Mutating a nanobody against an Oscillibacter MgtE domain protein

The target is a protein from Oscillibacter annotated as containing the intracellular domain of the magnesium transporter MgtE. Its sequence, possibly just one domain of the protein, is: MDDKTRQTINQLNQDPATVQRLLTSQDGRRLVEMMTQANGGAAMQQAAMSAMRGDSARITQMINQLMQSPEGAALVERINQATQK

The site is a largely nonpolar helical surface, rich in leucine, isoleucine and methionine. The binder is a 119-residue nanobody, numbered sequentially along its chain, that starts as: QVQLVESGGGLVQAGGSLRLSCAASGSTISLYNLGWYRQAPGKQRELVAAILIQGTTEYADSVKGRFTISRDNAKNTVYLQMNSLKPGDTAVYYCNLLLILLLLEVQYWGQGTQVTVSS

A model of the two together, with the target as the first chain:
């Protein structure tokens, strides 16, 4: 995962209003949809439980896989730009 | 800004019950994965119970069958029903809102409520 994406995560931790706007935005919904498509969302649920227990490896793998596609990479870039103002 | 206020803790005899509440403001709990964690003196904070955004629940092995996590989206509140309490359940209990977006580093914590179980 690149430094820009990590910086975006750090900024979102400090800005709950932007988090809510992202979750309801078209880009935010598309991101969640792309991350949850595998196994009807079971992979995301399992990744969430692992992260709640302190293991972010599954979420990191899902983001890296998303970044390998042109659509995923462009979506993450748009989200990064929208939060980096 | 998001604030979480835990309540319902206290001193209780072994075998007793408590219901913890976590009232949220500044955001809607339906957008988050929700967790109860606990930390006893000298120990690391541990996940006790979780309810995911889709409704799936999970529990630490040590509390299965005794604790139940639930939520009331209309009251913007998450609950932990704790039955058959044991002295080993003594800890500060924290509620947590966790968004699983970009590595789940978007978290909000409450200040905690003390639960003390005496024999």
């Amino acid at each position: 995962m690149d430094d820009k994406t990590r910086q975006t995560i750090n900024q979102l931790n400090q800005d709950p209003a932007t988090v809510q706007r992202l979750l309801t935005s078209q880009d935010g919904r598309r991101l969640v949809e792309m991350m949850t498509q595998a196994n009807g969302g079971a992979a995301m649920q399992q990744a969430a439980m692992s992260a709640m227990r302190g293991d972010s490896a599954r979420i990191t793998q899902m983001i890296n896989q998303l970044m390998q596609s042109p659509e995923g990479a462009a979506l993450v870039e748009r989200i990064n730009q929208a939060t980096q103002k | 800004q998001v604030q979480l206020v835990e309540s319902g803790g206290g001193l209780v005899q072994a075998g007793g019950s408590l219901r913890l509440s976590c009232a949220a403001s500044g955001s809607t709990i339906s957008l988050y994965n929700l967790g109860w964690y606990r930390q006893a003196p000298g120990k690391q904070r541990e996940l006790v119970a979780a309810i995911l955004i889709q409704g799936t629940t999970e529990y630490a092995d040590s509390v299965k069958g005794r604790f139940t996590i639930s939520r009331d989206n209309a009251k913007n509140t998450v609950y932990l029903q704790m039955n058959s309490l044991k002295p080993g359940d003594t800890a500060v209990y924290y509620c947590n809102l966790l968004l699983i977006l970009l590595l789940l580093e978007v978290q909000y914590w409450g200040q905690g409520t003390q639960v003390t179980v005496s024999s």

At the start, the binder's CDR2 and nearby framework meet target Gln45, Met49, Met52 and Arg53, while a hydrophobic stretch of CDR3 spreads across the helices. Each trial mutates the current lead, the best design so far. All structures and outcomes here are predictions, with no measured affinities behind them.

What does Leu34→Ala do in CDR1? Predicted binding stays about the same. Both side chains only graze target Met52, so leucine's extra bulk seems to add little. The starting design remains the current lead.

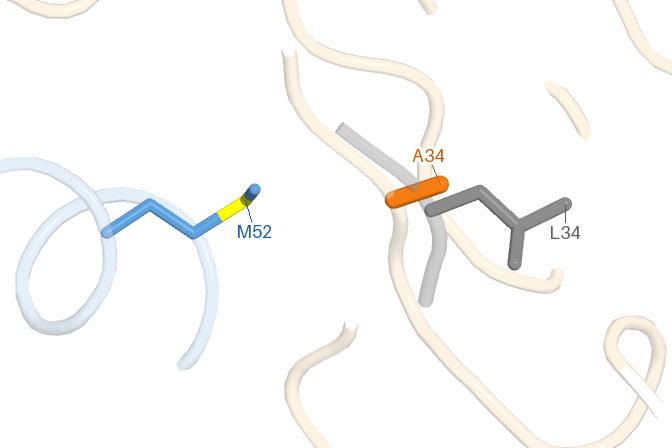
Leu34→Ala beside target Met52, with the old side chain gray, the new one orange and the target's residues blue. These views use one predicted model apiece and draw its polar contacts as dashes; the text counts only contacts that most of the models share.

How does Leu101→Thr fare in CDR3? It makes no real difference to predicted binding and is not kept. Leucine rests against target Leu22 and Leu31, whereas the smaller, more polar threonine meets target Val32. Binder Leu102 picks up target Leu22 and Leu23, which may compensate.

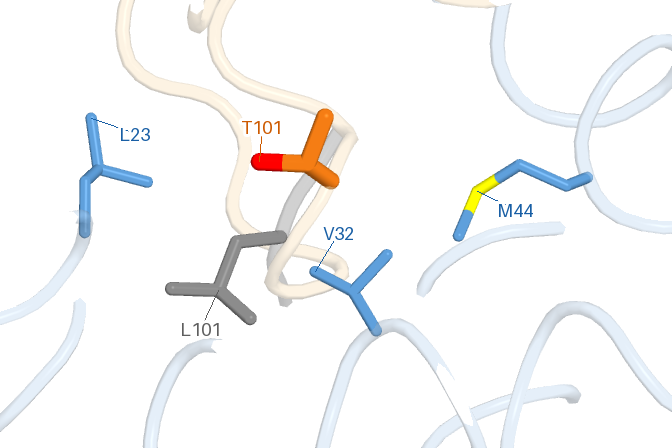
Leu101→Thr near target Leu23, Val32 and Met44, with the old binder overlaid on the new pose.

What about Leu102→Gln/Leu103→Ile, next along the loop? Predicted binding is weaker, and the pair is dropped. Binder Leu102 originally touches target Leu31, and binder Leu103 reaches a patch that includes target Ile9, Ile59 and Ile63. The mutant cannot be placed reliably. A polar amide or a differently branched side chain could suit this oily surface poorly, but neither can be singled out.

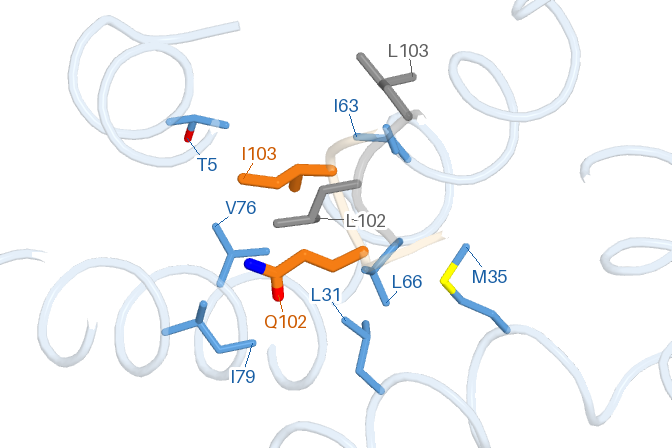
Leu102→Gln/Leu103→Ile with target residues including Leu31, Met35 and Ile63.

Does Ile100→Thr change anything? Predicted binding is roughly level, so isoleucine stays. Threonine holds on to target Ala48 but gives up target Met44, a loss this pose appears to tolerate.

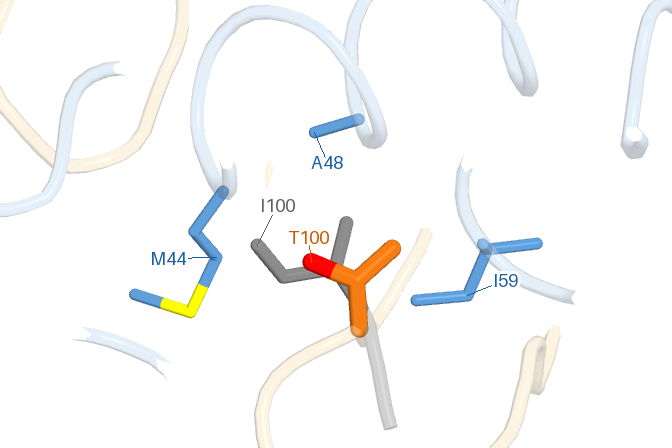
Ile100→Thr with target Met44, Ala48 and Ile59.

What follows from Gly26→Arg in CDR1? Predicted binding is much as before, and the current lead stands. Glycine only skims target Gln20, and arginine finds no lasting partner for its charge. Some CDR3 contacts rearrange, with no evident net benefit.

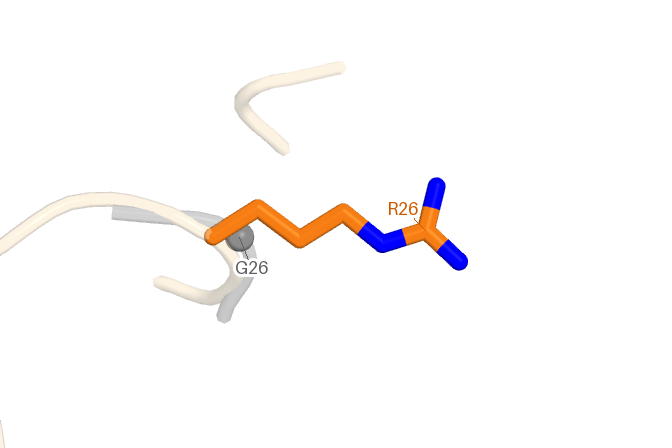
The binder's Gly26→Arg mutation in close-up.

How does the design respond to Gly35→Arg/Ile100→Leu? The pair weakens predicted binding and is discarded. In the current lead, Gly35 of CDR1 lies just within reach of target Met52, while binder Ile100 contacts target Met44 and Ala48. Arginine might crowd the interface, or leucine might fit differently, but there is no dependable mutant structure to settle it.

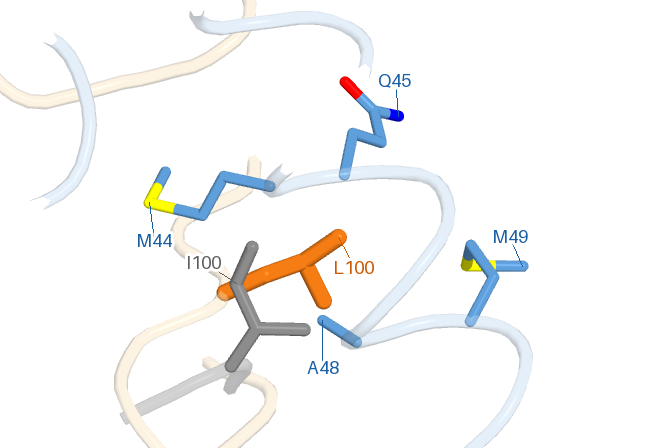
Ile100→Leu with target Met44, Gln45, Ala48 and Met49.

What happens with Thr57→Ile in CDR2? Predicted binding hardly moves, and the mutation is left behind. Neither residue contacts the target consistently, so the added hydrophobic surface probably has nothing to cover.

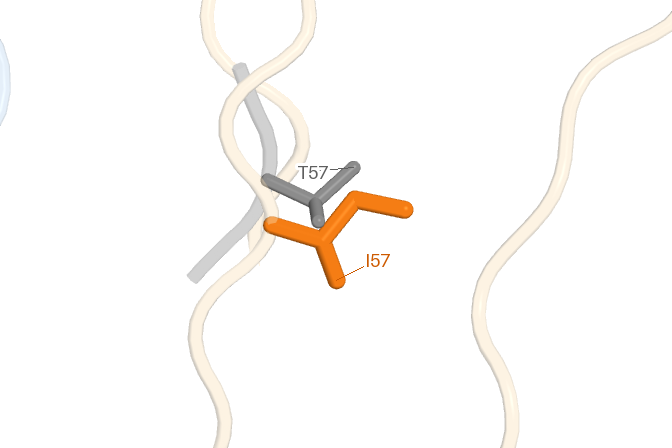
The binder's Thr57→Ile mutation in close-up.

What does Leu101→Thr/Leu103→Met bring? Predicted binding is again similar, leaving the starting design in place. Threonine trades target Leu22 and Leu31 for Val32, as it does alone. The flexible methionine retains target Ile63 but exchanges leucine's other partners for target Leu31, Met35 and Val76. One mostly nonpolar patch seems to stand in for another.

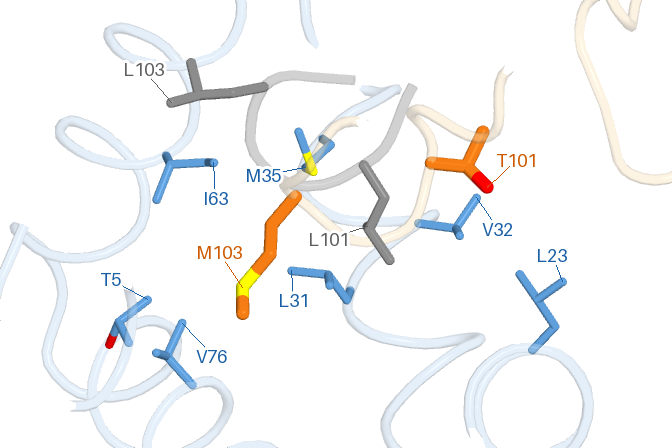
Leu101→Thr/Leu103→Met near target Leu31, Val32, Met35, Ile63 and Val76, with the old binder overlaid on the new pose.

How does Leu34→Ala/Leu99→Lys compare? Predicted binding is far stronger, and this becomes the current lead. Binder position 34 still only brushes target Met52. In CDR3, Leu99 leans on target Leu23, but its lysine replacement has no steady partner, and the pose shifts. Binder Leu98 gains target Ala48, binder Ile100 gains target Ala47, and binder Leu101 moves from target Leu22 and Leu31 to Leu23. The binder's own Leu31 loses target Leu23.

Since Leu34→Ala alone is neutral, the gain points to the lysine, by itself or together with the alanine. A charged side chain prefers water, so it may favor an arrangement that seats its hydrophobic neighbors better.

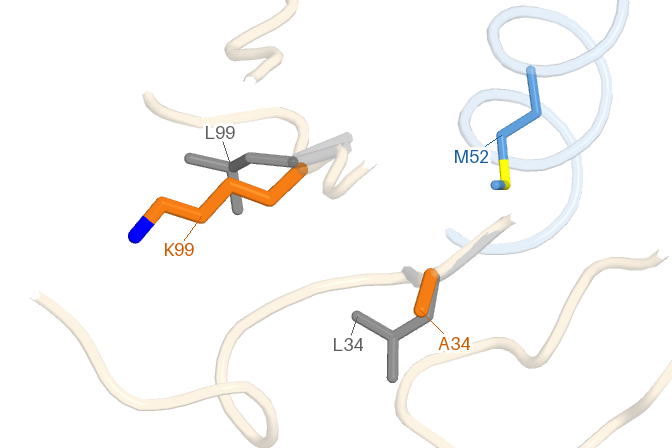
Leu34→Ala/Leu99→Lys and target Met52, with the old binder overlaid on the new pose.

What comes of Ile100→Tyr/Leu104→Met? The result is weaker predicted binding, so neither is kept. Binder Ile100 now nestles among target Met44, Ala47, Ala48 and Ile59, whereas tyrosine meets target Ala51, Ile59 and Ile63. At binder position 104, methionine keeps target Leu12 but trades Ile9 for Asn13 and Val19. The pose moves, taking binder Leu102 off target Leu22 and Leu23. The aromatic ring may be too large for isoleucine's niche, though the methionine could also contribute.

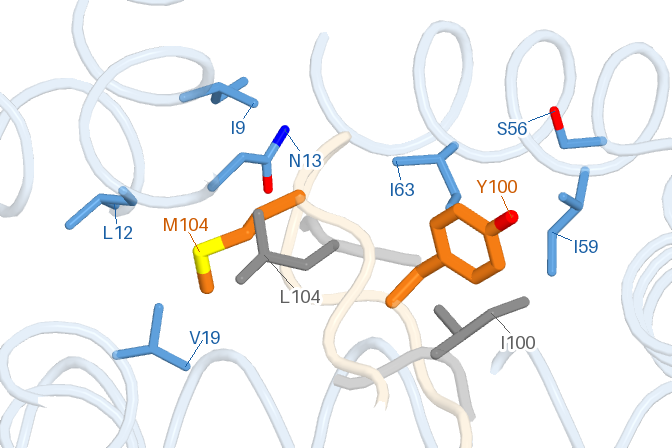
Ile100→Tyr/Leu104→Met with target residues including Leu12, Val19, Ile59 and Ile63.

What is the effect of Glu105→Ile/Val106→Ile, further along CDR3? Predicted binding is stronger, and both mutations join the current lead. The glutamate touches target Ala51 and hydrogen-bonds to target Ser56. Isoleucine gives up that bond but contacts both Ala51 and Ile59 of the target, plausibly extending the hydrophobic interface without the cost of partly burying a charge. Binder position 106 has no lasting contact before or after, although its contribution is not tested separately.

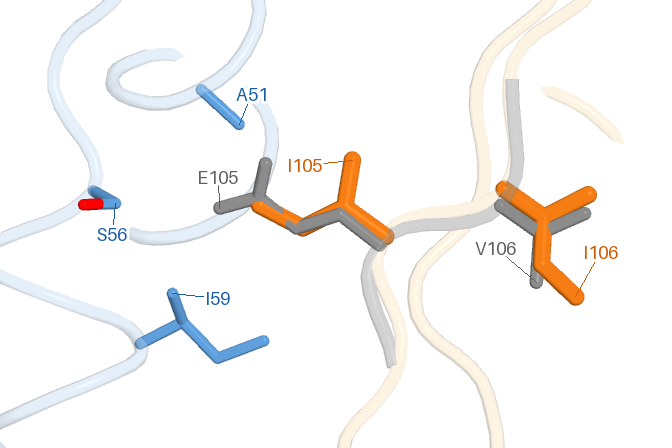
Glu105→Ile/Val106→Ile with target Ala51, Ser56 and Ile59.

Where does Leu52→Ile/Leu102→Asp take the design? Predicted binding becomes far weaker, and the pair is rejected. Binder Leu52, in CDR2, has only glancing contacts, but binder Leu102 sits among target Leu22, Leu23, Gly28, Leu31 and Val32. Burying a carboxylate there would probably be costly. That remains an inference, since two residues change and the mutant has no trustworthy pose.

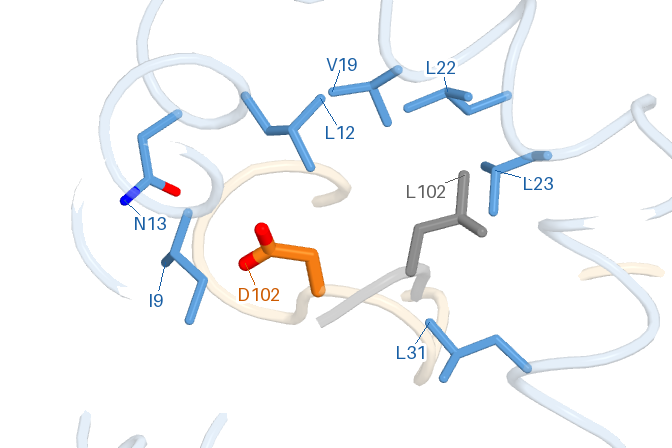
Leu102→Asp with target residues including Val19, Leu22, Leu23 and Leu31.

And Leu102→Phe/Leu103→Met? Predicted binding is much weaker, so the current lead is unchanged. Of Leu102's target partners, phenylalanine retains only Leu31, reaching instead to target Thr5, Thr8, Ile63 and Val76. Methionine keeps target Ile9 and Ile63 but swaps Leu31 and Met35 for Met1. Binder Leu98 and Leu104 lose target Ala48 and Ile9, respectively, suggesting that the loop fits less well despite remaining hydrophobic.

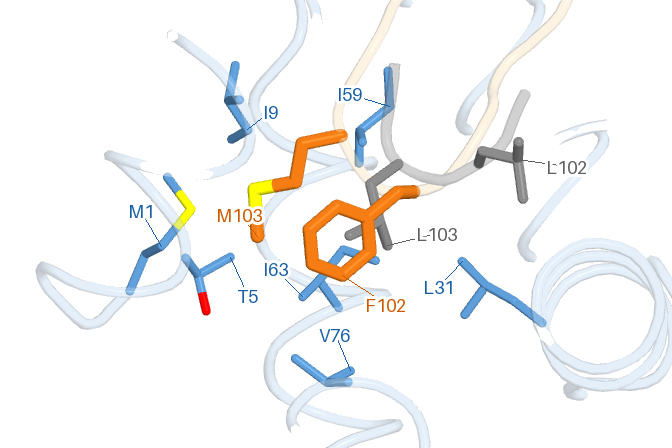
Leu102→Phe/Leu103→Met with target residues including Thr5, Ile9, Leu31, Ile63 and Val76.

What does Asn33→Asp/Leu104→Ile do? It leaves predicted binding about where it is and is not adopted. Position 33 in CDR1 only skims target Ala48 and Met52 in either form. At binder position 104, isoleucine preserves the contacts with target Ile9 and Leu12 and adds Asn13, while binder Leu102 loses target Leu31. These small changes may balance out.

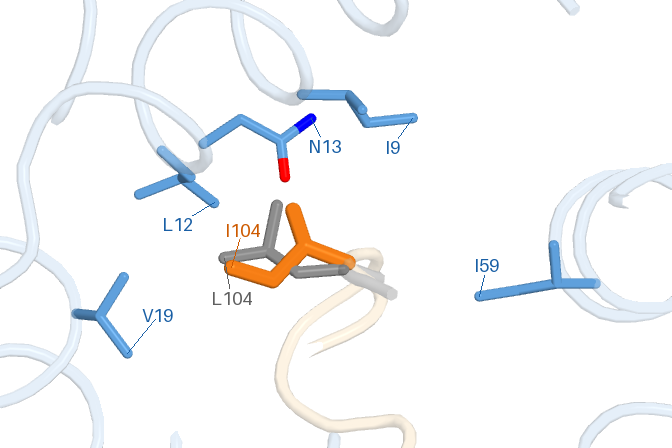
Leu104→Ile with target residues including Ile9, Leu12 and Asn13.

How does Glu58→Lys/Leu104→Phe turn out? Far weaker predicted binding rules the pair out. Glu58 in CDR2 lies against target Met49 and forms a salt bridge with target Arg53, which lysine would be expected to repel. Phenylalanine may also be too bulky where binder Leu104 meets target Ile9 and Leu12. The mutant's placement is too uncertain to distinguish these explanations.

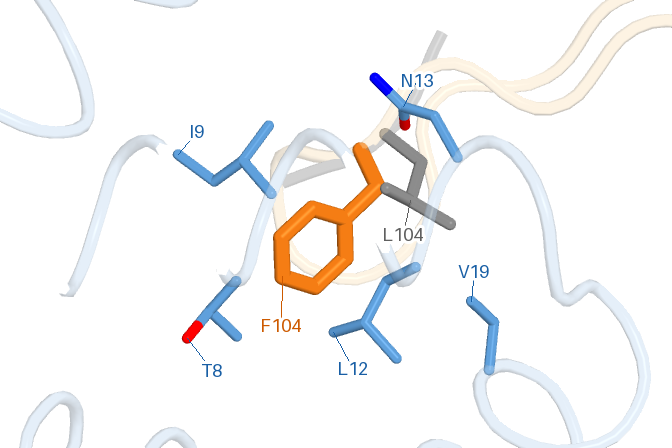
Leu104→Phe with target residues including Ile9, Leu12 and Val19.

What about Ile100→Val? Predicted binding is far weaker, and isoleucine is retained. Valine, one carbon smaller, still touches target Met44, Ala48 and Ile59 but no longer Ala47. That small loss does not readily explain so large an effect. Threonine is tolerated here in the starting design, so the sensitivity may belong to the shifted pose.

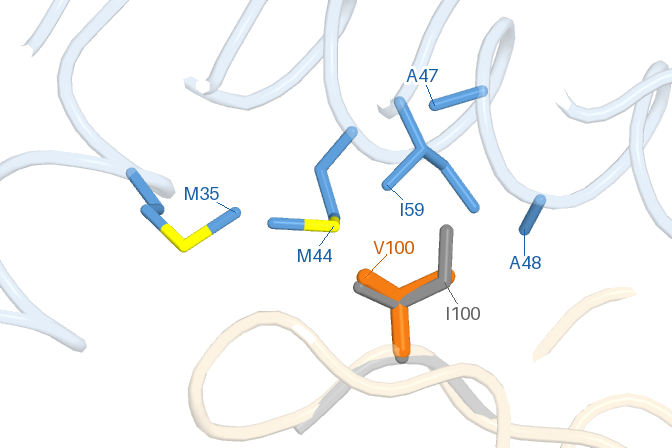
Ile100→Val with target residues including Met44, Ala47, Ala48 and Ile59.

What does Leu103→Met do alone? It gives stronger predicted binding and is carried forward. Methionine keeps leucine's contacts with target Ile9, Leu31 and Ile63 and trades target Met35 for Thr5, while binder Gln54 loses target Gln45. Its flexible, unbranched chain may suit this pose, although it brings no gain alongside Leu101→Thr in the starting design. The result also implicates phenylalanine, alone or in combination, in the loss seen with Leu102→Phe/Leu103→Met.

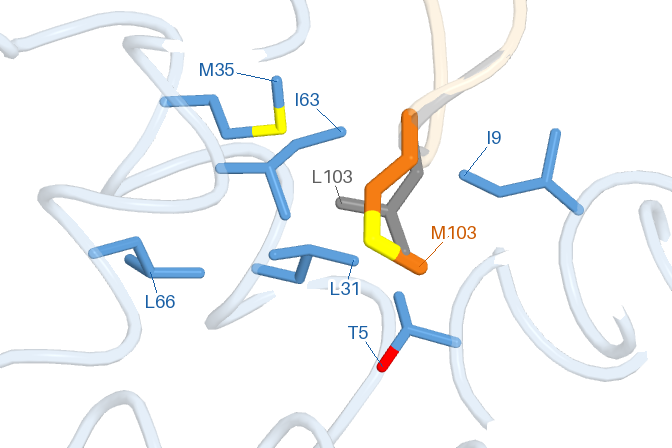
Leu103→Met with target residues including Thr5, Ile9, Leu31, Met35 and Ile63.

The best design overall carries Leu34→Ala/Leu99→Lys/Leu103→Met/Glu105→Ile/Val106→Ile. Its predicted binding is far stronger than that of the starting design, and its interface is modelled with confidence. Its sequence is: QVQLVESGGGLVQAGGSLRLSCAASGSTISLYNAGWYRQAPGKQRELVAAILIQGTTEYADSVKGRFTISRDNAKNTVYLQMNSLKPGDTAVYYCNLLKILLMLIIQYWGQGTQVTVSS

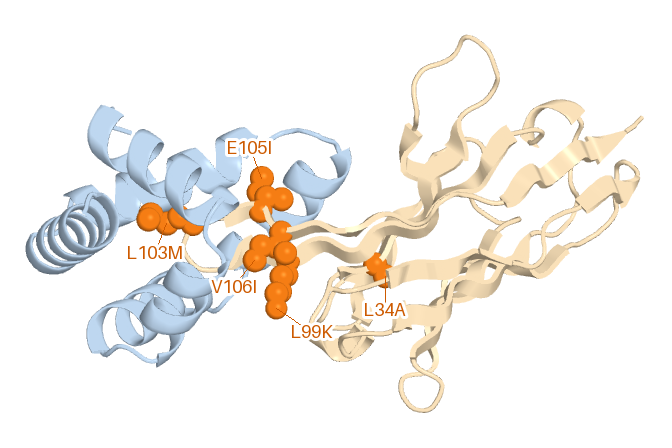
The final complex, with the target pale blue, the binder pale orange and side chains that differ from the start as orange spheres.

Against this target, the predictions favor a hydrophobic CDR3 with closely fitted, nonaromatic side chains. Binder Leu98, Ile100 and Ile105 cover target Met44, Ala47, Ala48, Ala51, Met52 and Ile59. Binder Leu101 and Leu102 meet the target's surface from Val19 to Val32, while binder Met103 and Leu104 reach the region of target Ile9, Leu12 and Ile63. Binder position 99 is the exception: with alanine at 34, a lysine with no steady target contact is favored over leucine.

Beside this loop, the favored design keeps hydrogen bonds from binder Tyr37 to the backbone of target Met52 and from binder Thr56 to target Gln45. It also keeps the binder's nonpolar Leu47 and Ala50 against target Met52, and its Glu58 against target Met49.

In this pose, the predictions argue against shortening binder Ile100 to valine or enlarging Leu102 to phenylalanine. Less certainly, because the evidence comes only from pairs, they discourage a polar or charged residue at binder position 102, aromatic rings at 100 or 104, arginine at 35 and a reversed charge at 58.